# Fitting a minibinder to CSM1

How does a small helical protein hold on to a surface where oily side chains lie among charged ones? That is the problem posed by this site on monopolin complex subunit CSM1, from Saccharomycetaceae. Covering nonpolar groups is generally favorable, but polar groups stripped of water need new partners.

Target sequence: SNAENSEVIKDLYEYLCNVRVHKSYEDDSGLWFDISQGTHSGGSSDDYSIMDYKLGFVKGQAQVTEVIYAPVLKQRSTEELYSLQSKLPEYLFETLSFPLSSLNQFYNKIAKSLNK

Starting binder, 89 residues: MESRIEKELEAYMLLKLLEAAALAGLEDFREVIRRFRERGRRAREEYREAIRRARNPEELRRAAREALERYSEIIRRVIDELKREAERR

This is the structural model for those sequences.
């Protein structure tokens, strides 16, 4: 069962252009997603380019939907963080808040950065 | 009882729905989600059943890819419907 799910999840991840959404959940603030995005280089650790983050969709002021991006860095080795820091702009290592209208621009930036 | 594969595909499609809604200028993400779940009820039931009947990883992969394609079409329909409704207001 776990072996079956693991193999299928890997195939689905590759089909979805290296975006894996581990779960979504809803709380009082809004709807949240746990995301791993990037590539699994062919066996080499020095081409590490997978970013883990949370993305939240919440109601802000005046009923405007706000997006919260929160990187998940605590489980990364120093070498993995160094690799990501060489590819991603510095603001992607901090928690950010932006309007829903900016979501596609944001998503495109992180995707392009990780595909280097 | 939902499998991990079912939960992950749904979560992915909800994210894609919200990205499409953002492109379309739709701000009410809860209504967007509600409409998607309503329009996709049959597709979700069929996906869940296909997962239950799958006997090997190849059948699970096929079910997931078919569901992804169906959900993608449903997202497009939902966005179009909501855009038309917003334009009438």
């Amino acid at each position: 069962s776990n072996a079956e799910n693991s193999e299928v999840i890997k195939d689905l991840y590759e089909y979805l252009c290296n975006v894996r959404v581990h779960k979504s959940y809803e709380d009082d603030s809004g709807l949240w997603f746990d995301i791993s995005q990037g590539t699994h280089s062919g066996g080499s650790s020095d081409d590490y380019s997978i970013m883990d983050y949370k993305l939240g969709f919440v109601k802000g002021q005046a009923q405007v939907t706000e997006v919260i991006y929160a990187p998940v860095l605590k489980q990364r080795s120093t070498e993995e963080l160094y690799s990501l820091q060489s590819k991603l702009p510095e603001y992607l290592f901090e928690t950010l808040s932006f309007p829903l209208s900016s979501l596609n621009q944001f998503y495109n930036k992180i995707a392009k950065s990780l595909n280097k | 009882m939902e499998s991990r594969i079912e939960k992950e595909l749904e979560a992915y499609m909800l994210l894609k729905l919200l990205e499409a809604a953002a492109l379309a200028g739709l701000e009410d993400f809860r209504e967007v989600i509600r409409r998607f779940r309503e329009r996709g009820r049959r597709a979700r039931e069929e996906y869940r059943e296909a997962i239950r009947r799958a006997r090997n990883p190849e059948e699970l992969r096929r079910a997931a890819r078919e569901a992804l394609e169906r959900y993608s079409e449903i997202i497009r329909r939902v966005i179009d419907e909501l855009k038309r409704e917003a334009e009438r207001r």

All structures and binding outcomes here are computed, and none is measured in an experiment.

Initially, the binder's first helix lies across target V21, F33, F57 and Y107. Its second reaches target E26 and L31, and its third meets target V8, Y15 and L16. Each candidate alters the best design so far and is compared with it. Residues belong to the binder unless labelled as the target's.

## Candidate 1

Q: Loop residue D28 has no steady partner, and second-helix I33 touches target L31. Do D28->N and I33->L gain or lose affinity?

A: They gain predicted affinity, and both are carried forward. L33 still touches target L31, while N28 grazes target Q63 and T65. E27 and F29 gain backbone hydrogen bonds with target T65, and R37 forms a salt bridge with target E26, though K16 loses its bond to target Y107. A better-seated loop may explain the gain, but neither change can be credited alone.

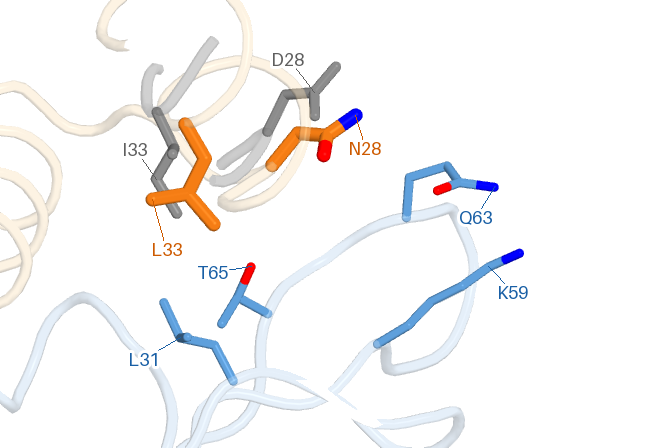
I33->L and D28->N, with old side chains gray, new ones orange, and target L31, K59, Q63 and T65 blue. Each close-up shows one of several predicted models, with close polar atoms joined by dashes; the description keeps to bonds found in a majority of the models.

## Candidate 2

Q: In the first helix, Y12 touches target L16, V19 and V21, and L18 touches target F33 and F57. Do Y12->H and L18->F leave affinity intact?

A: No, predicted affinity drops. H12 keeps only target V21, while F18 adds target L31, which L33 loses. Histidine may be too polar here, or phenylalanine may crowd its neighbor.

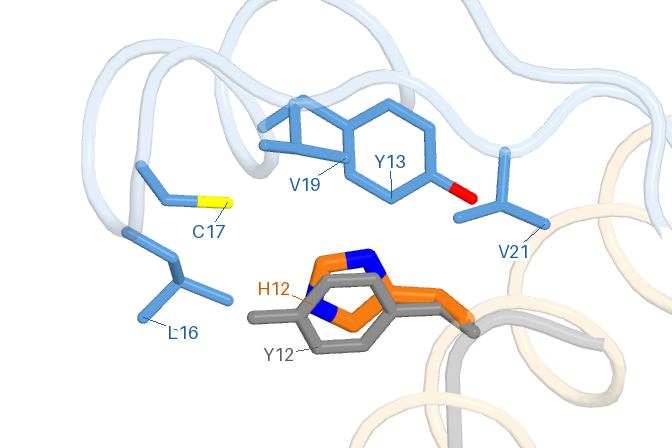
Y12->H beside target L16, V19 and V21.

## Candidate 3

Q: L18 rests on target F33 and F57, and third-helix R65 grazes target Y15. Do L18->F and R65->Y improve or worsen binding?

A: They greatly worsen predicted binding. No reliable bound arrangement emerges, so contacts cannot explain why. The recurrence of L18->F casts suspicion on it without isolating it.

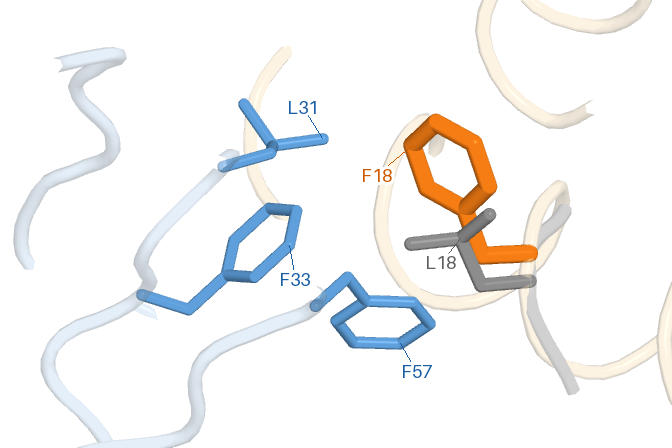
L18->F beside target L31, F33 and F57.

## Candidate 4

Q: First-helix L14 touches target F33, and third-helix L68 touches target Y15 and L16. What are L14->F and L68->K likely to do to binding?

A: They are predicted to diminish it sharply, and the binder cannot be placed with confidence. A charge against nonpolar side chains could be costly, as could extra bulk at position 14.

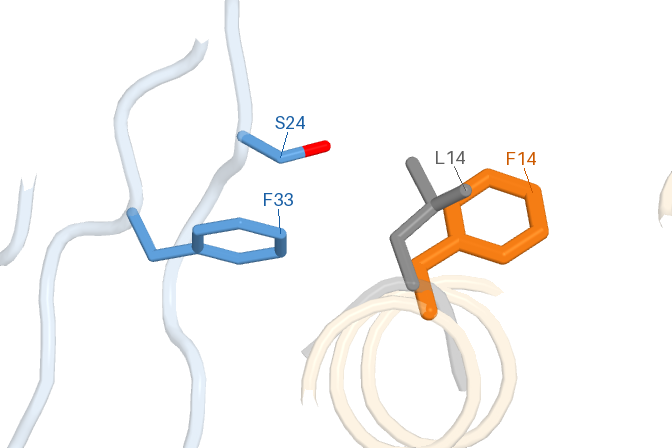
L14->F beside target S24 and F33.

## Candidate 5

Q: Early in the first helix, I5 lies against target N5, V8 and I9. Does I5->A make the binder less sticky?

A: Yes, far less sticky in the prediction. A5 reaches only target I9. L9 and Y12 pick up target Y13 and C17, respectively, and R61 loses its salt bridge with target D11. Isoleucine probably fills space against the target helix that a methyl group cannot.

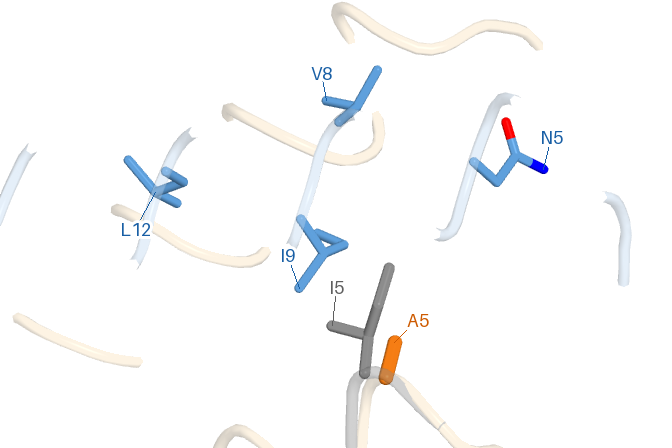
I5->A beside target N5, V8 and I9.

## Candidate 6

Q: Second-helix R30 forms a salt bridge with target E26, and third-helix L60 touches target V8. Do R30->H and L60->Y raise, lower or preserve binding?

A: They lower predicted binding. H30 touches target K59 instead, while Y60 stays on target V8 and R61 leaves it. Histidine is shorter and mostly uncharged, so the missing salt bridge is a plausible cost, though tyrosine may contribute.

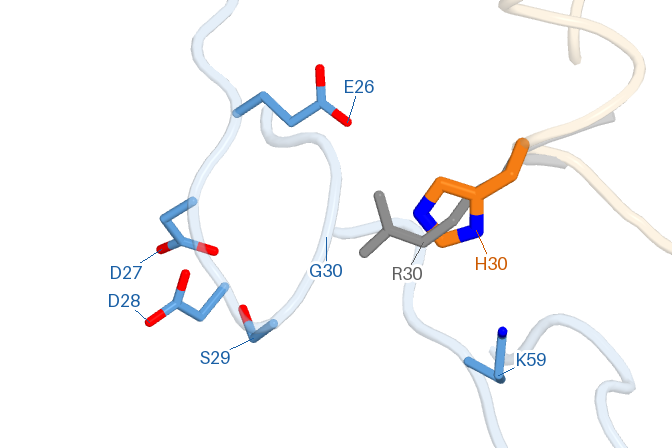
R30->H beside target E26 and K59.

## Candidate 7

Q: L18 meets target F33 and F57, and L68 meets target Y15 and L16. Does a variant with L18->E and L68->F lose or gain affinity?

A: It loses predicted affinity. Both positions keep their partners and E18 adds target L31, but backbone hydrogen bonds with target T65 and N104 disappear. Burying a carboxylate among aromatic rings is a likely penalty.

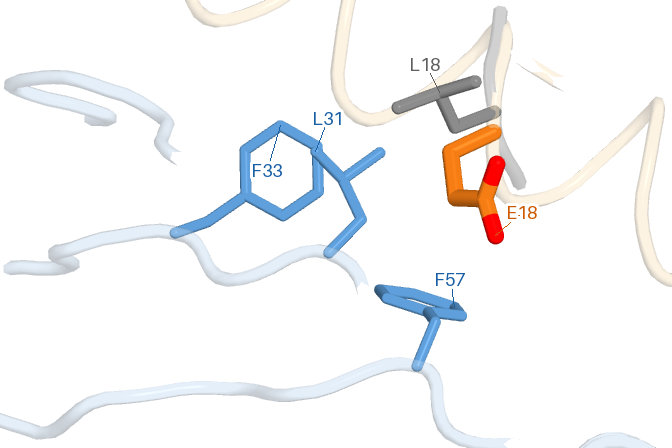
L18->E beside target L31, F33 and F57, with the old binder laid onto the new pose.

## Candidate 8

Q: First-helix A11 sits against target strand residues V21, K23 and S24. Does A11->Y leave affinity intact?

A: No, computed affinity falls. Y11 touches target V21, H22 and K23, but E8 loses target H22, and E19 loses its bond with target N104 and its packing against target Y107. The large ring may lever the helix out of position.

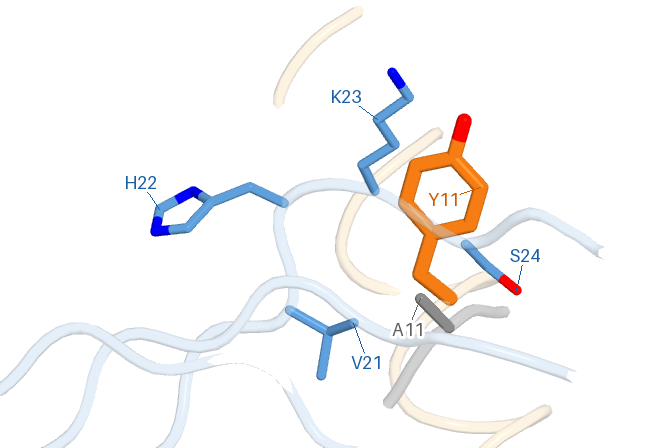
A11->Y beside target V21, H22, K23 and S24.

## Candidate 9

Q: Late in the first helix, E19 touches target Y107 and has a backbone hydrogen bond with target N104. A22 touches target L100 and L103. Do E19->L and A22->S improve or worsen binding?

A: They improve predicted binding, and both are carried forward. L19 keeps the old contacts and adds packing against target L103 and N104. S22 adds a hydrogen bond to the backbone of target L100. Leucine probably suits this largely nonpolar patch better than a charge does, although serine may share the credit.

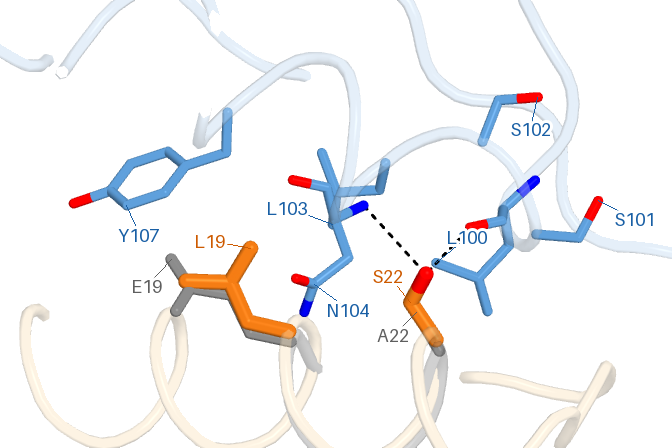
A22->S and E19->L beside target L100, L103, N104 and Y107.

## Candidate 10

Q: S22 bonds to the backbone of target L100, and third-helix A64 touches target L12. What are S22->A and A64->L likely to do?

A: They diminish modelled binding. A22 keeps its packing but loses the bond, and L64 merely brushes target V8. Either the lost bond or excess bulk at position 64 could be responsible.

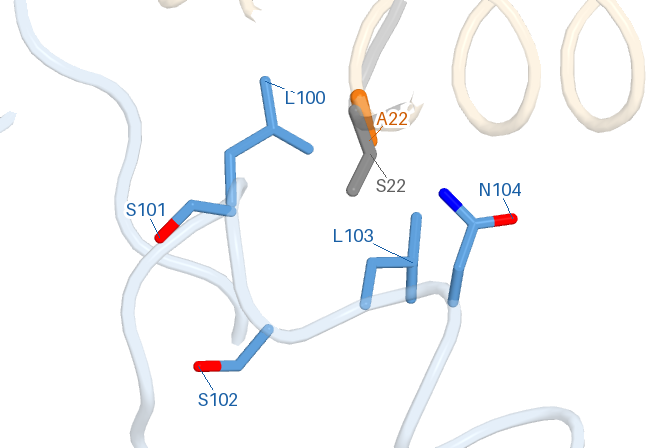
S22->A beside target L100 and L103.

## Candidate 11

Q: Y12 covers target L16, V19 and V21. With Y12->L, does the binder become less sticky?

A: No, it is predicted to be about equally sticky, and Y12 stays. L12 touches target Y13 and C17 instead, while L15 picks up target V21. The new nonpolar contacts seem to compensate for the old.

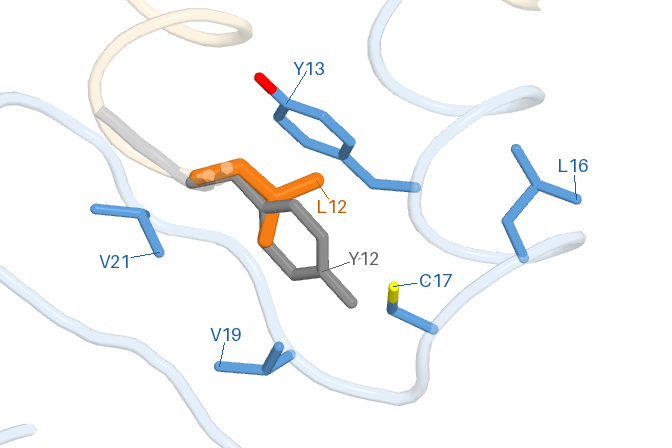
Y12->L beside target Y13, L16, C17, V19 and V21.

## Candidate 12

Q: Loop residue L26 grazes target L100, and second-helix R37 pairs with target E26. Do L26->I and R37->Q raise, lower or preserve binding?

A: They lower computed binding. I26 makes the same glancing contact, while Q37 has no lasting partner. Losing the salt bridge is the likelier cause, though it is not tested alone.

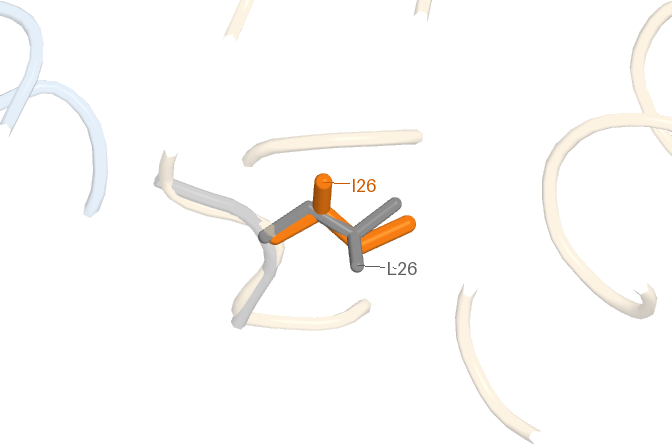
L26->I, with no target residue near enough to be drawn.

## Candidate 13

Q: L19 lies against target L103, N104 and Y107, and R30 pairs with target E26. Do L19->Y and R30->N lose or gain affinity?

A: They lose predicted affinity. Y19 gives up target L103 and the backbone bond with target N104, and N30 only brushes target K59. Poorer fit at position 19 or the missing charge pair could explain it.

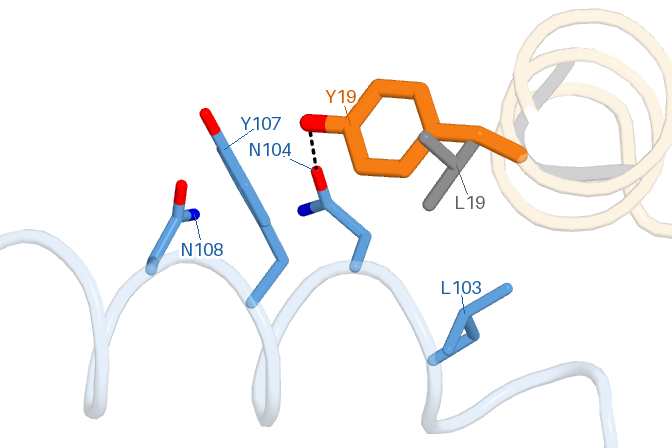
L19->Y beside target L103, N104 and Y107.

## Candidate 14

Q: L19 touches target L103, N104 and Y107, and L33 touches target L31. Do L19->Y and L33->V leave affinity intact?

A: Yes, predicted affinity is about the same, and neither change is kept. Y19 retains only target Y107 and V33 hardly reaches target L31, but L15 gains target F57 and L23 gains target N104, perhaps compensating. Tyrosine's apparent tolerance here points to R30->N as the liability in candidate 13.

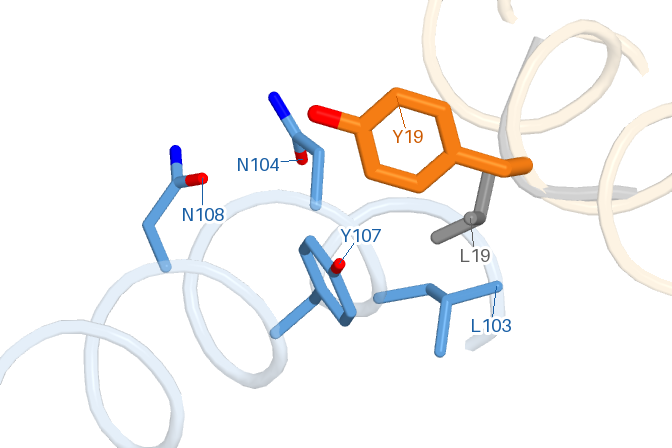
L19->Y near target L103, N104, Y107 and N108.

## Candidate 15

Q: First-helix E8 touches target I9 and H22 and forms a salt bridge with target R20. A11 meets target V21, K23 and S24. Do E8->Y and A11->I improve or worsen binding?

A: They worsen predicted binding severely. Y8 touches only target K10. I11 adds target F33, but R4 and L60 lose packing against the target helix. The lost charge and added bulk may together unseat this end of the binder.

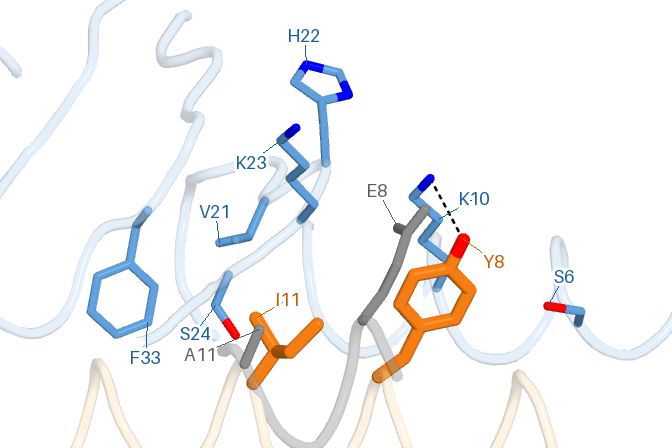
A11->I and E8->Y beside target K10, V21, K23, S24 and F33.

## Candidate 16

Q: S22 touches target L100 and L103, bonding to the former's backbone. Loop residue E27 touches target V64 and bonds through its backbone to target T65. What are S22->G and E27->D likely to do?

A: Likely nothing: predicted binding is about level, and neither is kept. D27 preserves the loop contacts, as expected for backbone bonds. G22 only skims target L100, S101 and N104, suggesting that serine's hydrogen bond is dispensable.

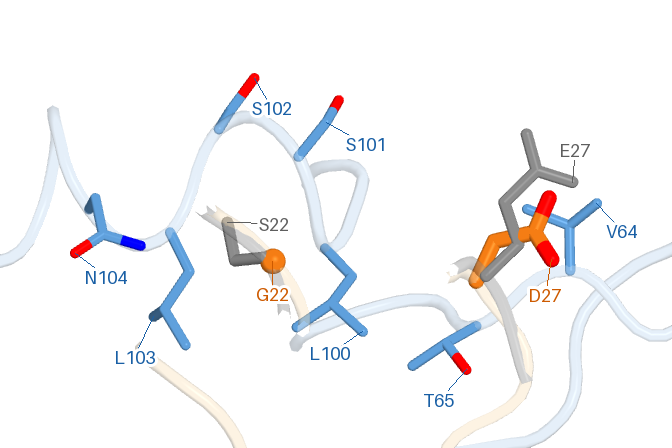
E27->D and S22->G beside target V64, T65, L100 and N104.

## Candidate 17

Q: E8 pairs with target R20, and L14 touches target F33. Do E8->R and L14->I make the binder less sticky?

A: Yes, it is modelled as less sticky. R8 gains a backbone hydrogen bond with target Y13 but puts positive charge near target R20. I14 still touches target F33, so repulsion is the more apparent explanation, though unproven.

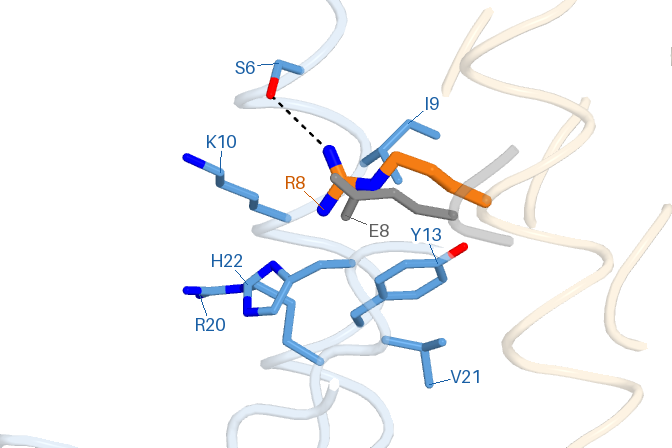
E8->R beside target K10, Y13 and R20.

## Candidate 18

Q: L68 rests against target Y15 and L16. Does L68->F raise, lower or preserve binding?

A: It raises predicted binding and is kept. F68 lies against target Y13, L16 and C17. The first helix also finds new partners, with R4 on target S6, E8 on target K10 and L9 on target Y13. The ring probably fills this nonpolar patch better, which further implicates L18->E in candidate 7.

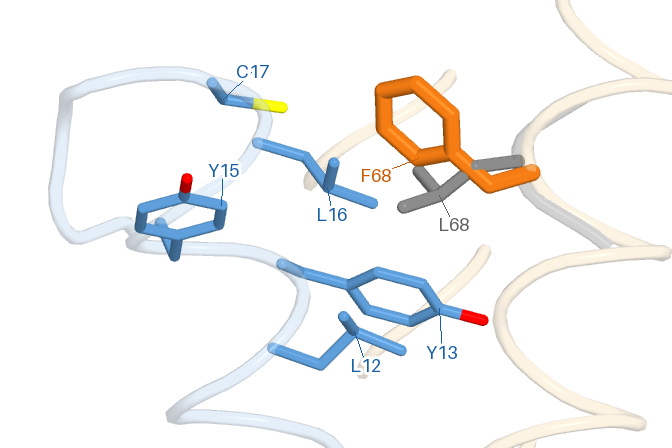
L68->F beside target Y13, Y15, L16 and C17.

## What this target wants

Candidate 18 is the best overall, with far better predicted binding than the start. It carries E19->L, A22->S, D28->N, I33->L and L68->F.

Final sequence: MESRIEKELEAYMLLKLLLAASLAGLENFREVLRRFRERGRRAREEYREAIRRARNPEELRRAAREAFERYSEIIRRVIDELKREAERR

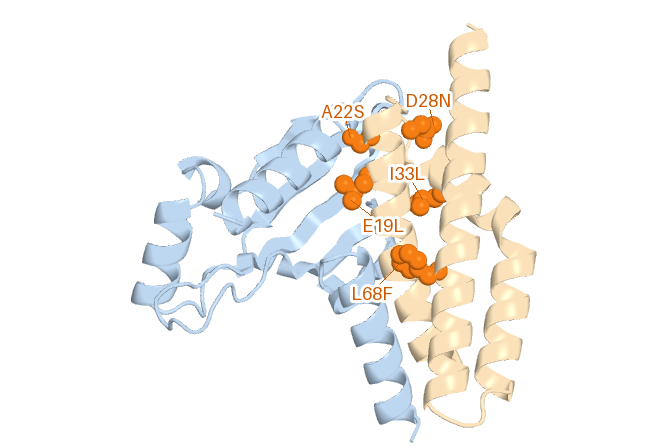
The final complex, with the target pale blue, the binder pale orange, and side chains that differ from the start as orange spheres.

The predictions favor a nonpolar first-helix face: I5 on target I9, L14, L15 and L18 around target F33, and L19 on target L103 and Y107. Position 12 accepts tyrosine or leucine, and small side chains suit positions 11 and 22. On the third helix, phenylalanine at 68 is the only change shown to help by itself.

Around this core, the predictions favor R30 and R37 beside target E26, and backbone hydrogen bonds from positions 27 and 29 to target T65. Glutamate appears preferable at position 8, near the target's basic K10 and R20, although the final model lacks its salt bridge.

They argue most directly against shrinking I5 to alanine or enlarging A11 to tyrosine. With less certainty, because the changes come in pairs, they also discourage charge at 18 or 68, extra bulk at 14, 18 or 64, and removing either arginine that faces target E26.